Interviewer: The target is a GCN5-related N-acetyltransferase from Salinibacter: MTRQELNDEIEHLAKEVLPERAQQENYPVHFDHCFLRIAYDATVGGKWDESIDRPFKDNASTDQLETAKQRLEQMVEDPDLCHRLNEKSLEYR

The starting binder is a nanobody, numbered sequentially along its chain: QVQLQESGGGLVQPGGSLRLSCAASGTITRLNEMGWYRQAPGKERELVASIDAYDLTYYAESVEGRFTISRDNVKNTLYLQMNSLKPEDTAMYYCRDGKTGSWGQGTQVTVSS

Backbone model:
């Protein structure tokens, strides 16, 4: 997928899909930027903006964008994964 | 059912300060994930600040360093302290409960010289 396509899908997952799921299921967060934080931190294995300049969409590699998209997709299907990744994200901070 | 009531808006000169409040009532027993949004005429509603259940805060770049979000779970009230206000901060300000997605009615903030 192109960078543009990856960023469009990441935005869709974080702004529309996950917030809707979080109204229906037990998720640890409900705002789009929270889902992005979790996915980005999981992608880099740390507080993401300590290694990648803001914004992530412009400064992450295509491989990092692909990984971030995959984490968001996994969290849609698995709320428990979202809880575990959020706990790790909070530990980095 | 969660009900949210904003207050504290008003007219202020550039450089001034305002403190917004959002009182929560209904089925809510404590504030967890909450946010402040704003909407200027002709623009989309945008997130200004949020606080999660673990006290992690987020601020839009345009307000970082000037605005502070906080909550008081004794009063079930969310706050937004707005300092160094600029004309571009003029908007209707809304609080939102993350878990339910509920919105308040809004409070107008107008910054004019």
């Amino acid at each position: 997928m192109t960078r543009q396509e990856l960023n469009d899908e990441i935005e869709h997952l974080a702004k529309e899909v996950l917030p809707e799921r979080a109204q229906q299921e037990n998720y640890p967060v409900h705002f789009d930027h929270c889902f992005l934080r979790i996915a980005y931190d999981a992608t880099v294995g740390g507080k993401w903006d300590e290694s990648i300049d803001r914004p992530f969409k412009d400064n992450a590699s295509t491989d990092q964008l692909e990984t971030a998209k995959q984490r968001l997709e996994q969290m849609v299907e698995d709320p428990d994964l979202c809880h575990r990744l959020n706990e790790k994200s909070l530990e980095y901070r | 059912q969660v009900q949210l009531q904003e207050s504290g808006g008003g007219l202020v000169q550039p450089g001034g300060s305002l403190r917004l409040s959002c009182a929560a009532s209904g089925t809510i027993t404590r504030l967890n994930e909450m946010g402040w949004y704003r909407q200027a005429p002709g623009k989309e509603r945008e997130l200004v600040a949020s606080i999660d259940a673990y006290d992690l805060t987020y601020y839009a770049e345009s307000v970082e360093g000037r605005f502070t979000i906080s909550r008081d779970n004794v009063k079930n009230t969310l706050y937004l302290q707005m300092n160094s206000l600029k004309p571009e901060d003029t908007a209707m300000y809304y609080c939102r409960d993350g878990k339910t997605g509920s919105w308040g009615q809004g409070t107008q903030v107008t910054v004019s010289s």

Designer: All structures and binding outcomes here come from computation, not measurement.

Interviewer: The first replacement is D52E in the binder's CDR2, where aspartate forms a salt bridge with target R37. True or false: it is predicted to bind less tightly than the starting design.

Designer: False; predicted binding is tighter, and this becomes the baseline. Glutamate keeps the salt bridge, and its extra length may let it meet the arginine more comfortably.

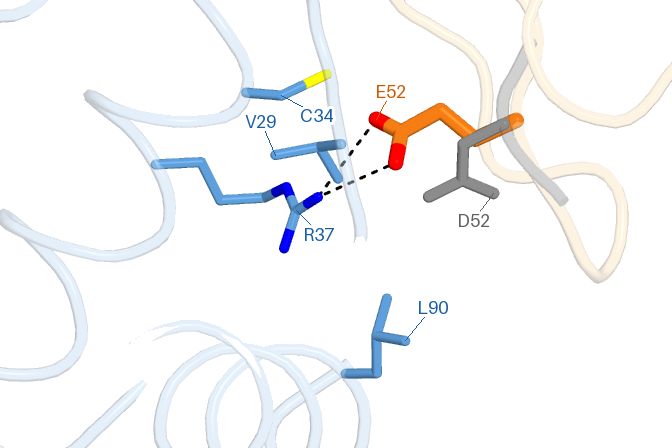
D52E near target C34 and R37, with the old side chain gray, the new one orange and target residues blue. The close-ups each come from a single predicted structure, whose polar contacts are dashed; a bond that most other predictions lack is treated as absent in the text.

Interviewer: Binder S50, also in CDR2, rests against target F31 and hydrogen-bonds to target H33. Which way does predicted affinity move with S50P?

Designer: Sharply downward, and no reliable bound arrangement emerges. Proline has no hydroxyl for that bond, and its ring may distort the backbone.

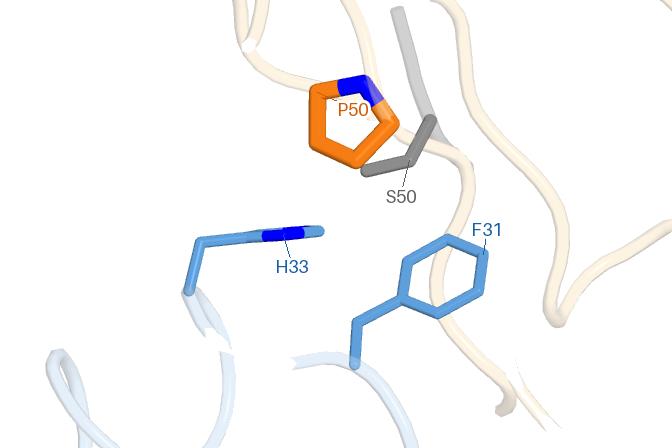
S50P with target F31 and H33.

Interviewer: Is S50K, replacing the same serine, predicted to bind less well than the baseline?

Designer: Yes, far less well, again without a trustworthy model of the complex. A long, charged lysine probably cannot fit where serine sits.

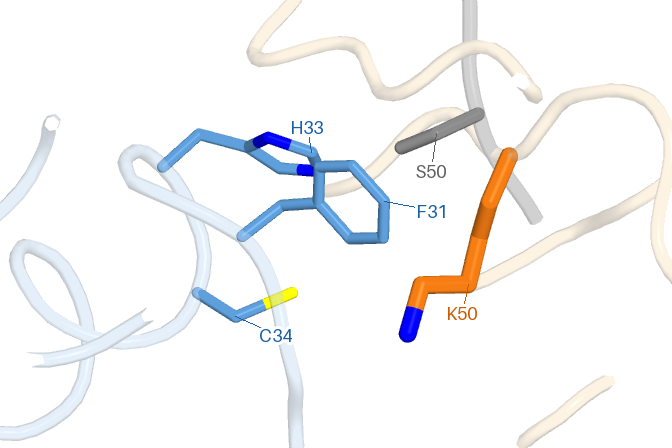
S50K with target F31, H33 and C34.

Interviewer: In CDR1, binder M34 only grazes target F31. Can you say whether the modelled binder attaches better after M34G?

Designer: It attaches less well in the prediction, and its placement is uncertain. So faint a contact hardly explains that; methionine may instead support the nanobody's own fold.

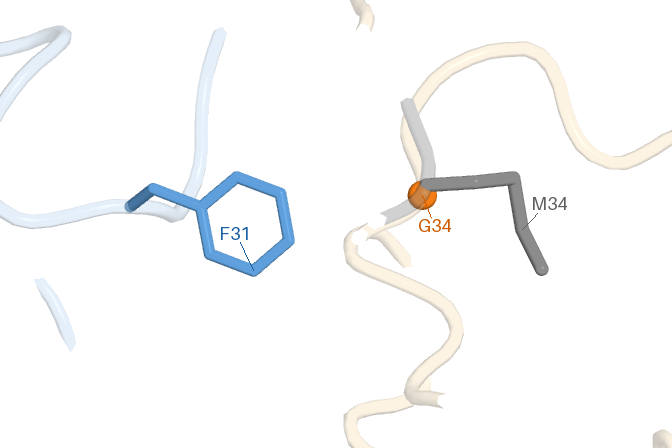
M34G with target F31.

Interviewer: Binder G101 in CDR3 brushes target Q23. I'm tempted to drop G101R. Would I miss a better predicted binder?

Designer: No, it is expected to bind about the same, so the baseline stays. Arginine lies against Q23 and hydrogen-bonds to it, but perhaps the cost of immobilizing a flexible side chain cancels the benefit.

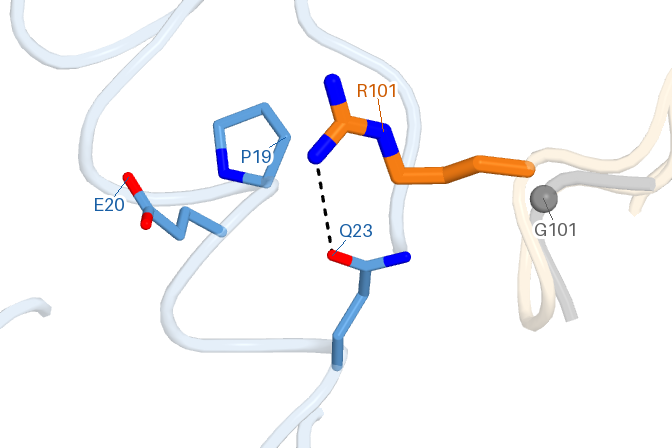
G101R with target P19, E20 and Q23.

Interviewer: The next design combines E33D, T100S and G101R. Binder E33 in CDR1 lies along target V29, H30 and F31, hydrogen-bonding to the H30 side chain and the backbone of H30 and F31. Binder T100 and G101 skim target Q23. Is this a predicted improvement?

Designer: Yes, and all three replacements enter the baseline. D33 keeps those contacts except the F31 backbone bond. S100 bonds through its backbone to Q23, which R101 also touches and hydrogen-bonds to. G101R alone made no clear difference, so the gain may come from the others or from the combination.

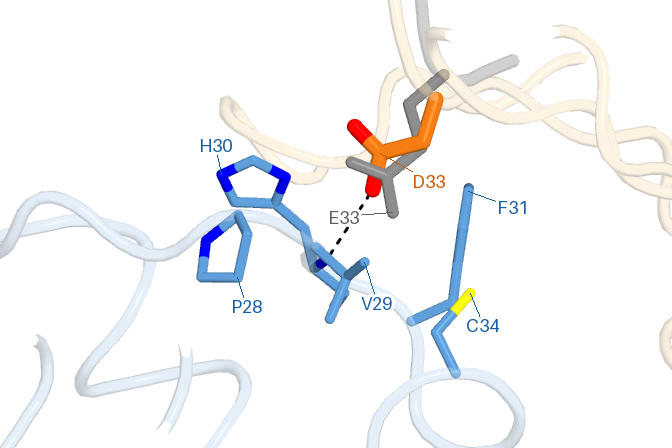
E33D with target V29, H30 and F31.

Interviewer: Binder G98 in CDR3 lightly touches target H30 and F31. True or false: G98E is predicted to bind less tightly than the baseline.

Designer: True, much less tightly, with no dependable docking position. There may be little room for a side chain here, or the loop may need glycine's flexibility.

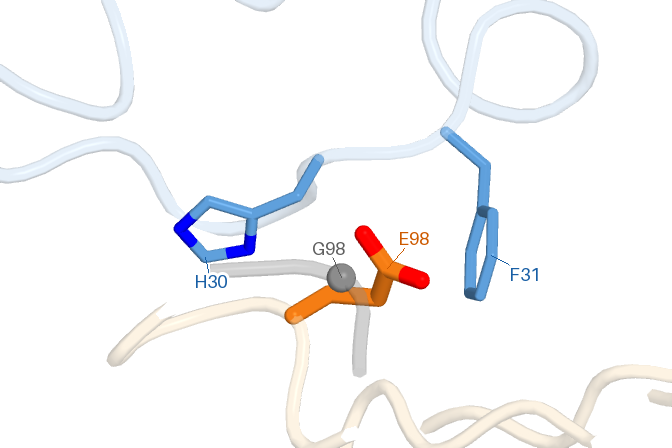
G98E with target H30 and F31.

Interviewer: Binder D33 sits against target V29, H30 and F31 and hydrogen-bonds to H30. Where does predicted affinity go with D33K?

Designer: Steeply down, and the model cannot place the binder with confidence. Lysine is longer, reverses the charge and cannot accept hydrogen bonds as aspartate does, any of which could upset the fit.

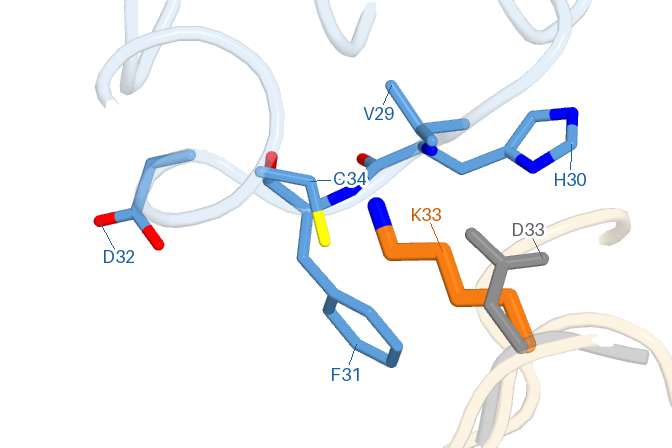
D33K laid onto the earlier design's pose, with target V29, H30, F31 and D32.

Interviewer: Binder Y54 in CDR2 leans on target L90. Is Y54H expected to bind less well than the baseline?

Designer: No, it is predicted to bind better and becomes the baseline. Histidine leans on the same leucine, so the contacts don't explain the gain. They do suggest that tyrosine's large ring is dispensable.

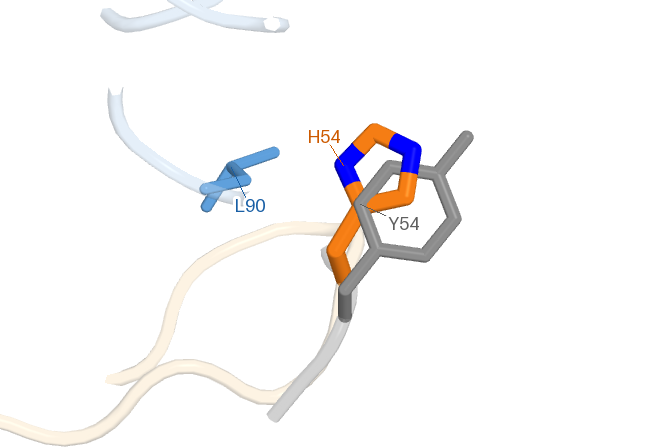
Y54H with target L90.

Interviewer: Now come H54R, D55G and K99L together. Binder H54 touches target L90, binder D55 has no lasting target contact, and binder K99 in CDR3 rests on target H30. Does the modelled binder attach better than before?

Designer: Yes, predicted attachment is better, and all three are carried forward. R54 retains L90 and adds a salt bridge with target E87. G55 still makes no steady contact, and L99 rests on H30. The new charge pairing is a plausible contributor, but no single replacement can be credited.

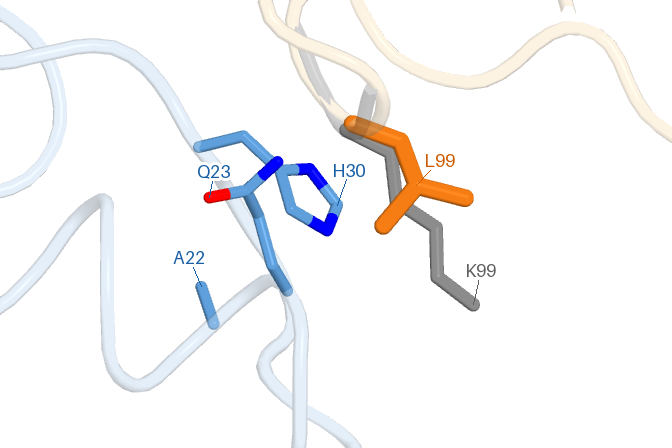
K99L with target A22, Q23 and H30.

Interviewer: In this baseline, binder S50 hydrogen-bonds to target H33. Would skipping S50A mean missing a better predicted binder?

Designer: No, predicted binding declines. Alanine makes only glancing contact with H33. Since it is essentially serine without the hydroxyl, that bond probably matters.

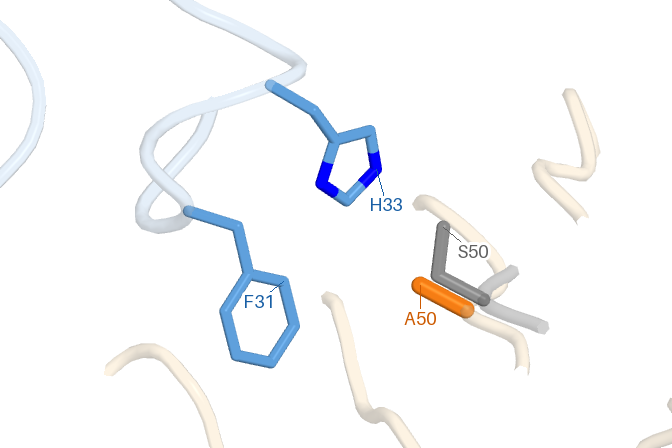
S50A with target F31 and H33.

Interviewer: S50H puts histidine in place of that hydrogen-bonding serine. Is it a predicted improvement over the baseline?

Designer: No, a large step backward. Histidine still bonds to target H33 and presses against it and target F31. However, binder E52 loses contact with target C34, and binder R96 with F31. The ring seems to push neighboring contacts apart, so the bond alone is not enough.

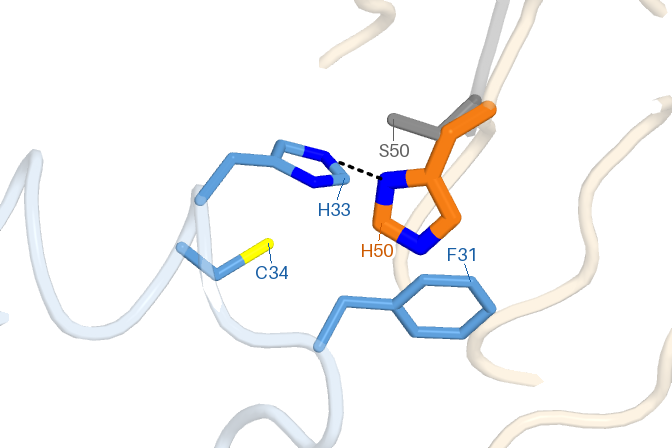
S50H with target F31, H33 and C34.

Interviewer: D33G removes the binder side chain that lines target V29, H30 and F31 and bonds to H30. True or false: predicted binding is weaker than the baseline's.

Designer: True, it is weaker. Only a faint touch on F31 remains, and the lost hydrogen bonds and close fit are the likely cause.

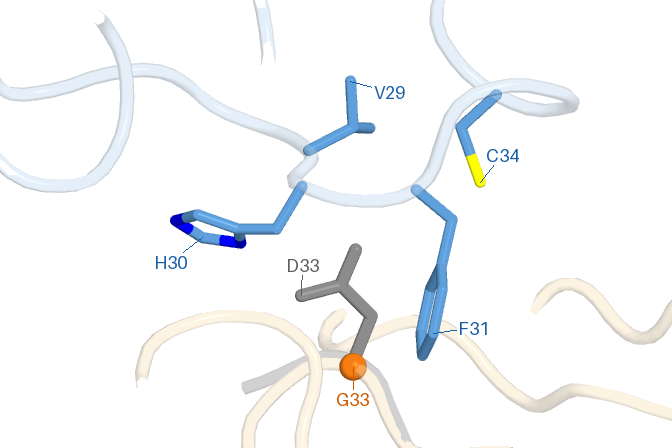
D33G with target V29, H30 and F31.

Interviewer: Binder L99 lies against target H30. Which direction does computed affinity take with L99Q?

Designer: It stays about where it is, and the baseline keeps leucine. Glutamine makes the same contact, as lysine did earlier, so this spot seems to accept both polar and greasy side chains.

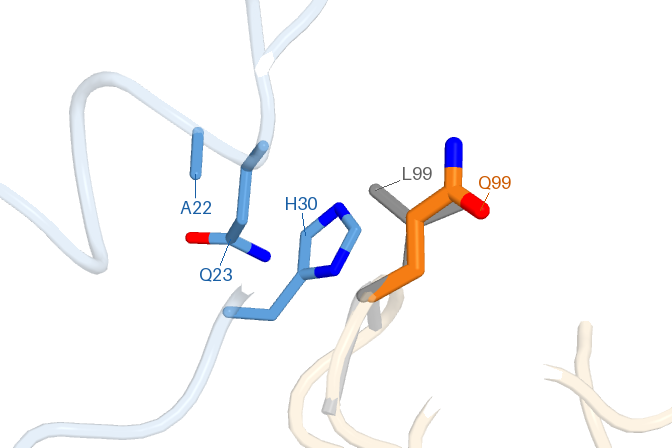
L99Q with target A22, Q23 and H30.

Interviewer: Is S50Y, replacing the binder serine that bonds to target H33, predicted to bind less well?

Designer: Yes, far less well. Tyrosine contacts target H33 and C34, but the hydrogen bond is gone. Its hydroxyl sits at the end of a bulky ring, probably too far out to stand in for serine's.

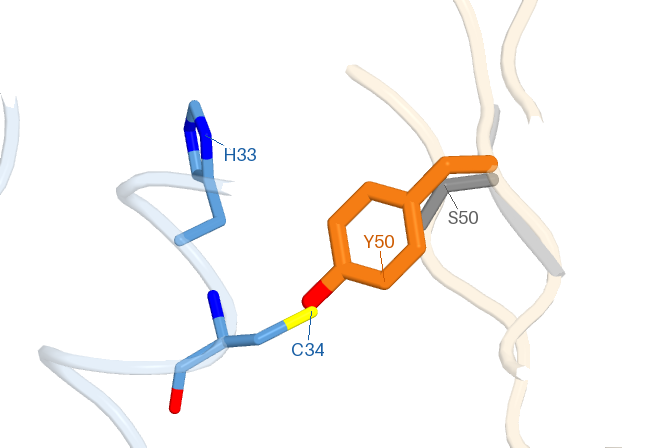
S50Y with target H33 and C34.

Interviewer: Binder E52 touches target C34 and forms a salt bridge with target R37. Can you say whether E52Y attaches better in the prediction?

Designer: It is predicted to attach far less well, with no convincing bound position. Tyrosine cannot supply the negative charge that both aspartate and glutamate offer R37, and it may also crowd the site.

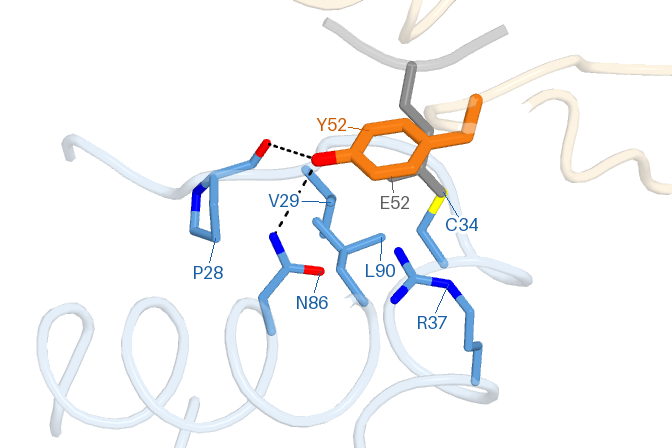
E52Y with target C34, R37 and L90.

Interviewer: D33E restores the original glutamate where binder D33 meets target V29, H30 and F31. If I set it aside, do I lose a better predicted binder?

Designer: No, predicted binding falls. Glutamate keeps those contacts and regains the F31 backbone bond, yet binder framework residue Y37 loses touch with F31. The longer chain may shift how the proteins sit together. This isolates aspartate's advantage in the present baseline, and shows that an added hydrogen bond need not help.

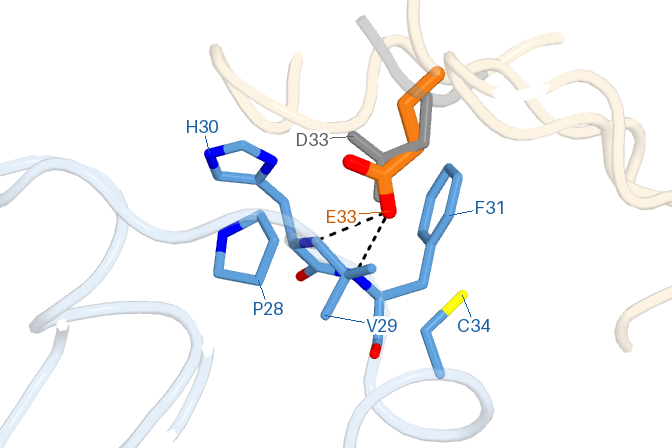
D33E with target V29, H30 and F31.

Interviewer: G98L replaces the binder glycine that skims target H30 and F31. Is that a predicted improvement?

Designer: No, a major setback. Leucine nestles against both residues and bonds through its backbone to target Q23, while binder S50 gains contact with F31. But binder Y37 and R96 lose F31, and binder L47 loses target H33. Together with G98E, this suggests that a sizable side chain here disturbs the wider interface.

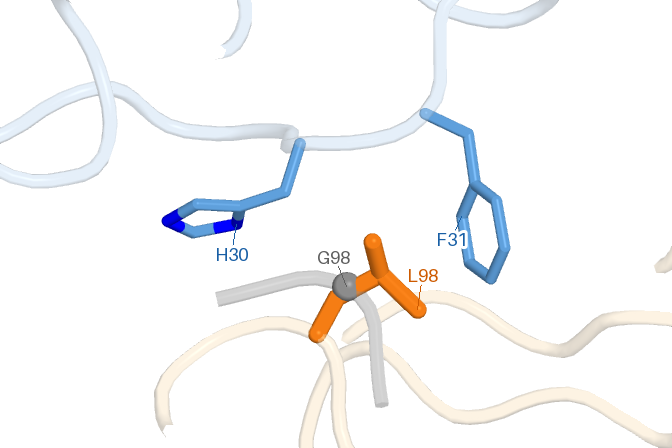
G98L with target H30 and F31.

Interviewer: Another design combines N32L, R54N and R96M. Binder N32 in CDR1 grazes target H30, binder R54 pairs with target E87 and touches target L90, and binder R96 in CDR3 rests on target F31. True or false: it is predicted to bind less tightly than the baseline.

Designer: True, by a wide margin. L32 still grazes H30 and M96 still meets F31. N54 keeps L90 but loses the salt bridge, and binder L56 also slips off L90. The missing charge pairing may contribute, though the three effects cannot be separated.

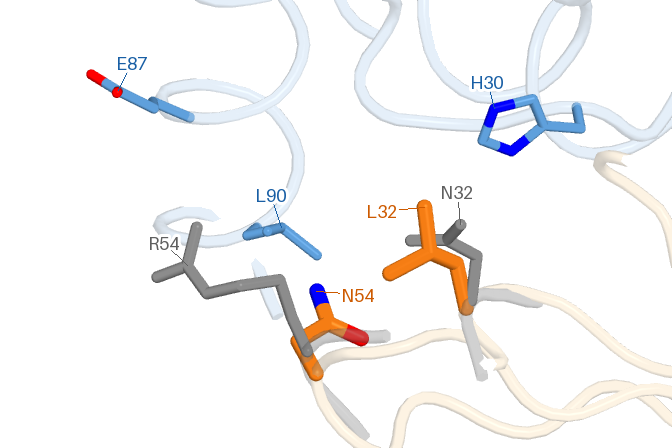
R54N and N32L with target H30, E87 and L90.

Interviewer: Which design is best overall?

Designer: The baseline carrying E33D, D52E, Y54R, D55G, K99L, T100S and G101R. Its interface is confidently modelled, and its predicted binding is far better than the starting design's.

Its sequence is: QVQLQESGGGLVQPGGSLRLSCAASGTITRLNDMGWYRQAPGKERELVASIEARGLTYYAESVEGRFTISRDNVKNTLYLQMNSLKPEDTAMYYCRDGLSRSWGQGTQVTVSS

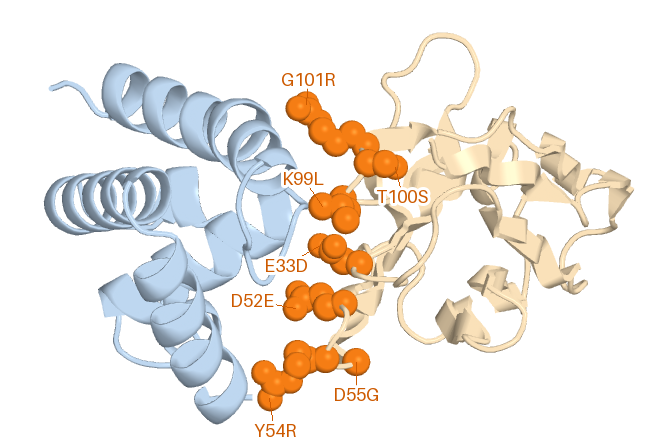
The whole final complex, with the target pale blue, the binder pale orange and side chains that differ from the start as orange spheres.

Interviewer: What does this target want from a binder?

Designer: The predictions favor a close fit around the target's V29 to F31 loop and neighboring H33. The binder needs a short acid at 33 to hydrogen-bond to target H30, a small hydroxyl at 50 for target H33, and glycine at 98. Around these, binder Y37 and R96 meet target F31, while binder L47 and Y58 meet target H33.

They also favor complementary charges in CDR2: glutamate at 52 for target R37 and, less certainly, arginine at 54 for target E87, with binder L56 against target R37 and L90. In CDR3, leucine and glutamine serve equally at 99. Binder S100 and R101 reach target Q23, and R101 also touches target P19, though neither has a demonstrated benefit alone.

The predictions argue against bulk at binder positions 50 and 98, proline or alanine at 50, lengthening or removing the acid at 33, tyrosine at 52 and glycine at 34. Above all, they disfavor new contacts that come at the expense of those already surrounding target F31 and H33.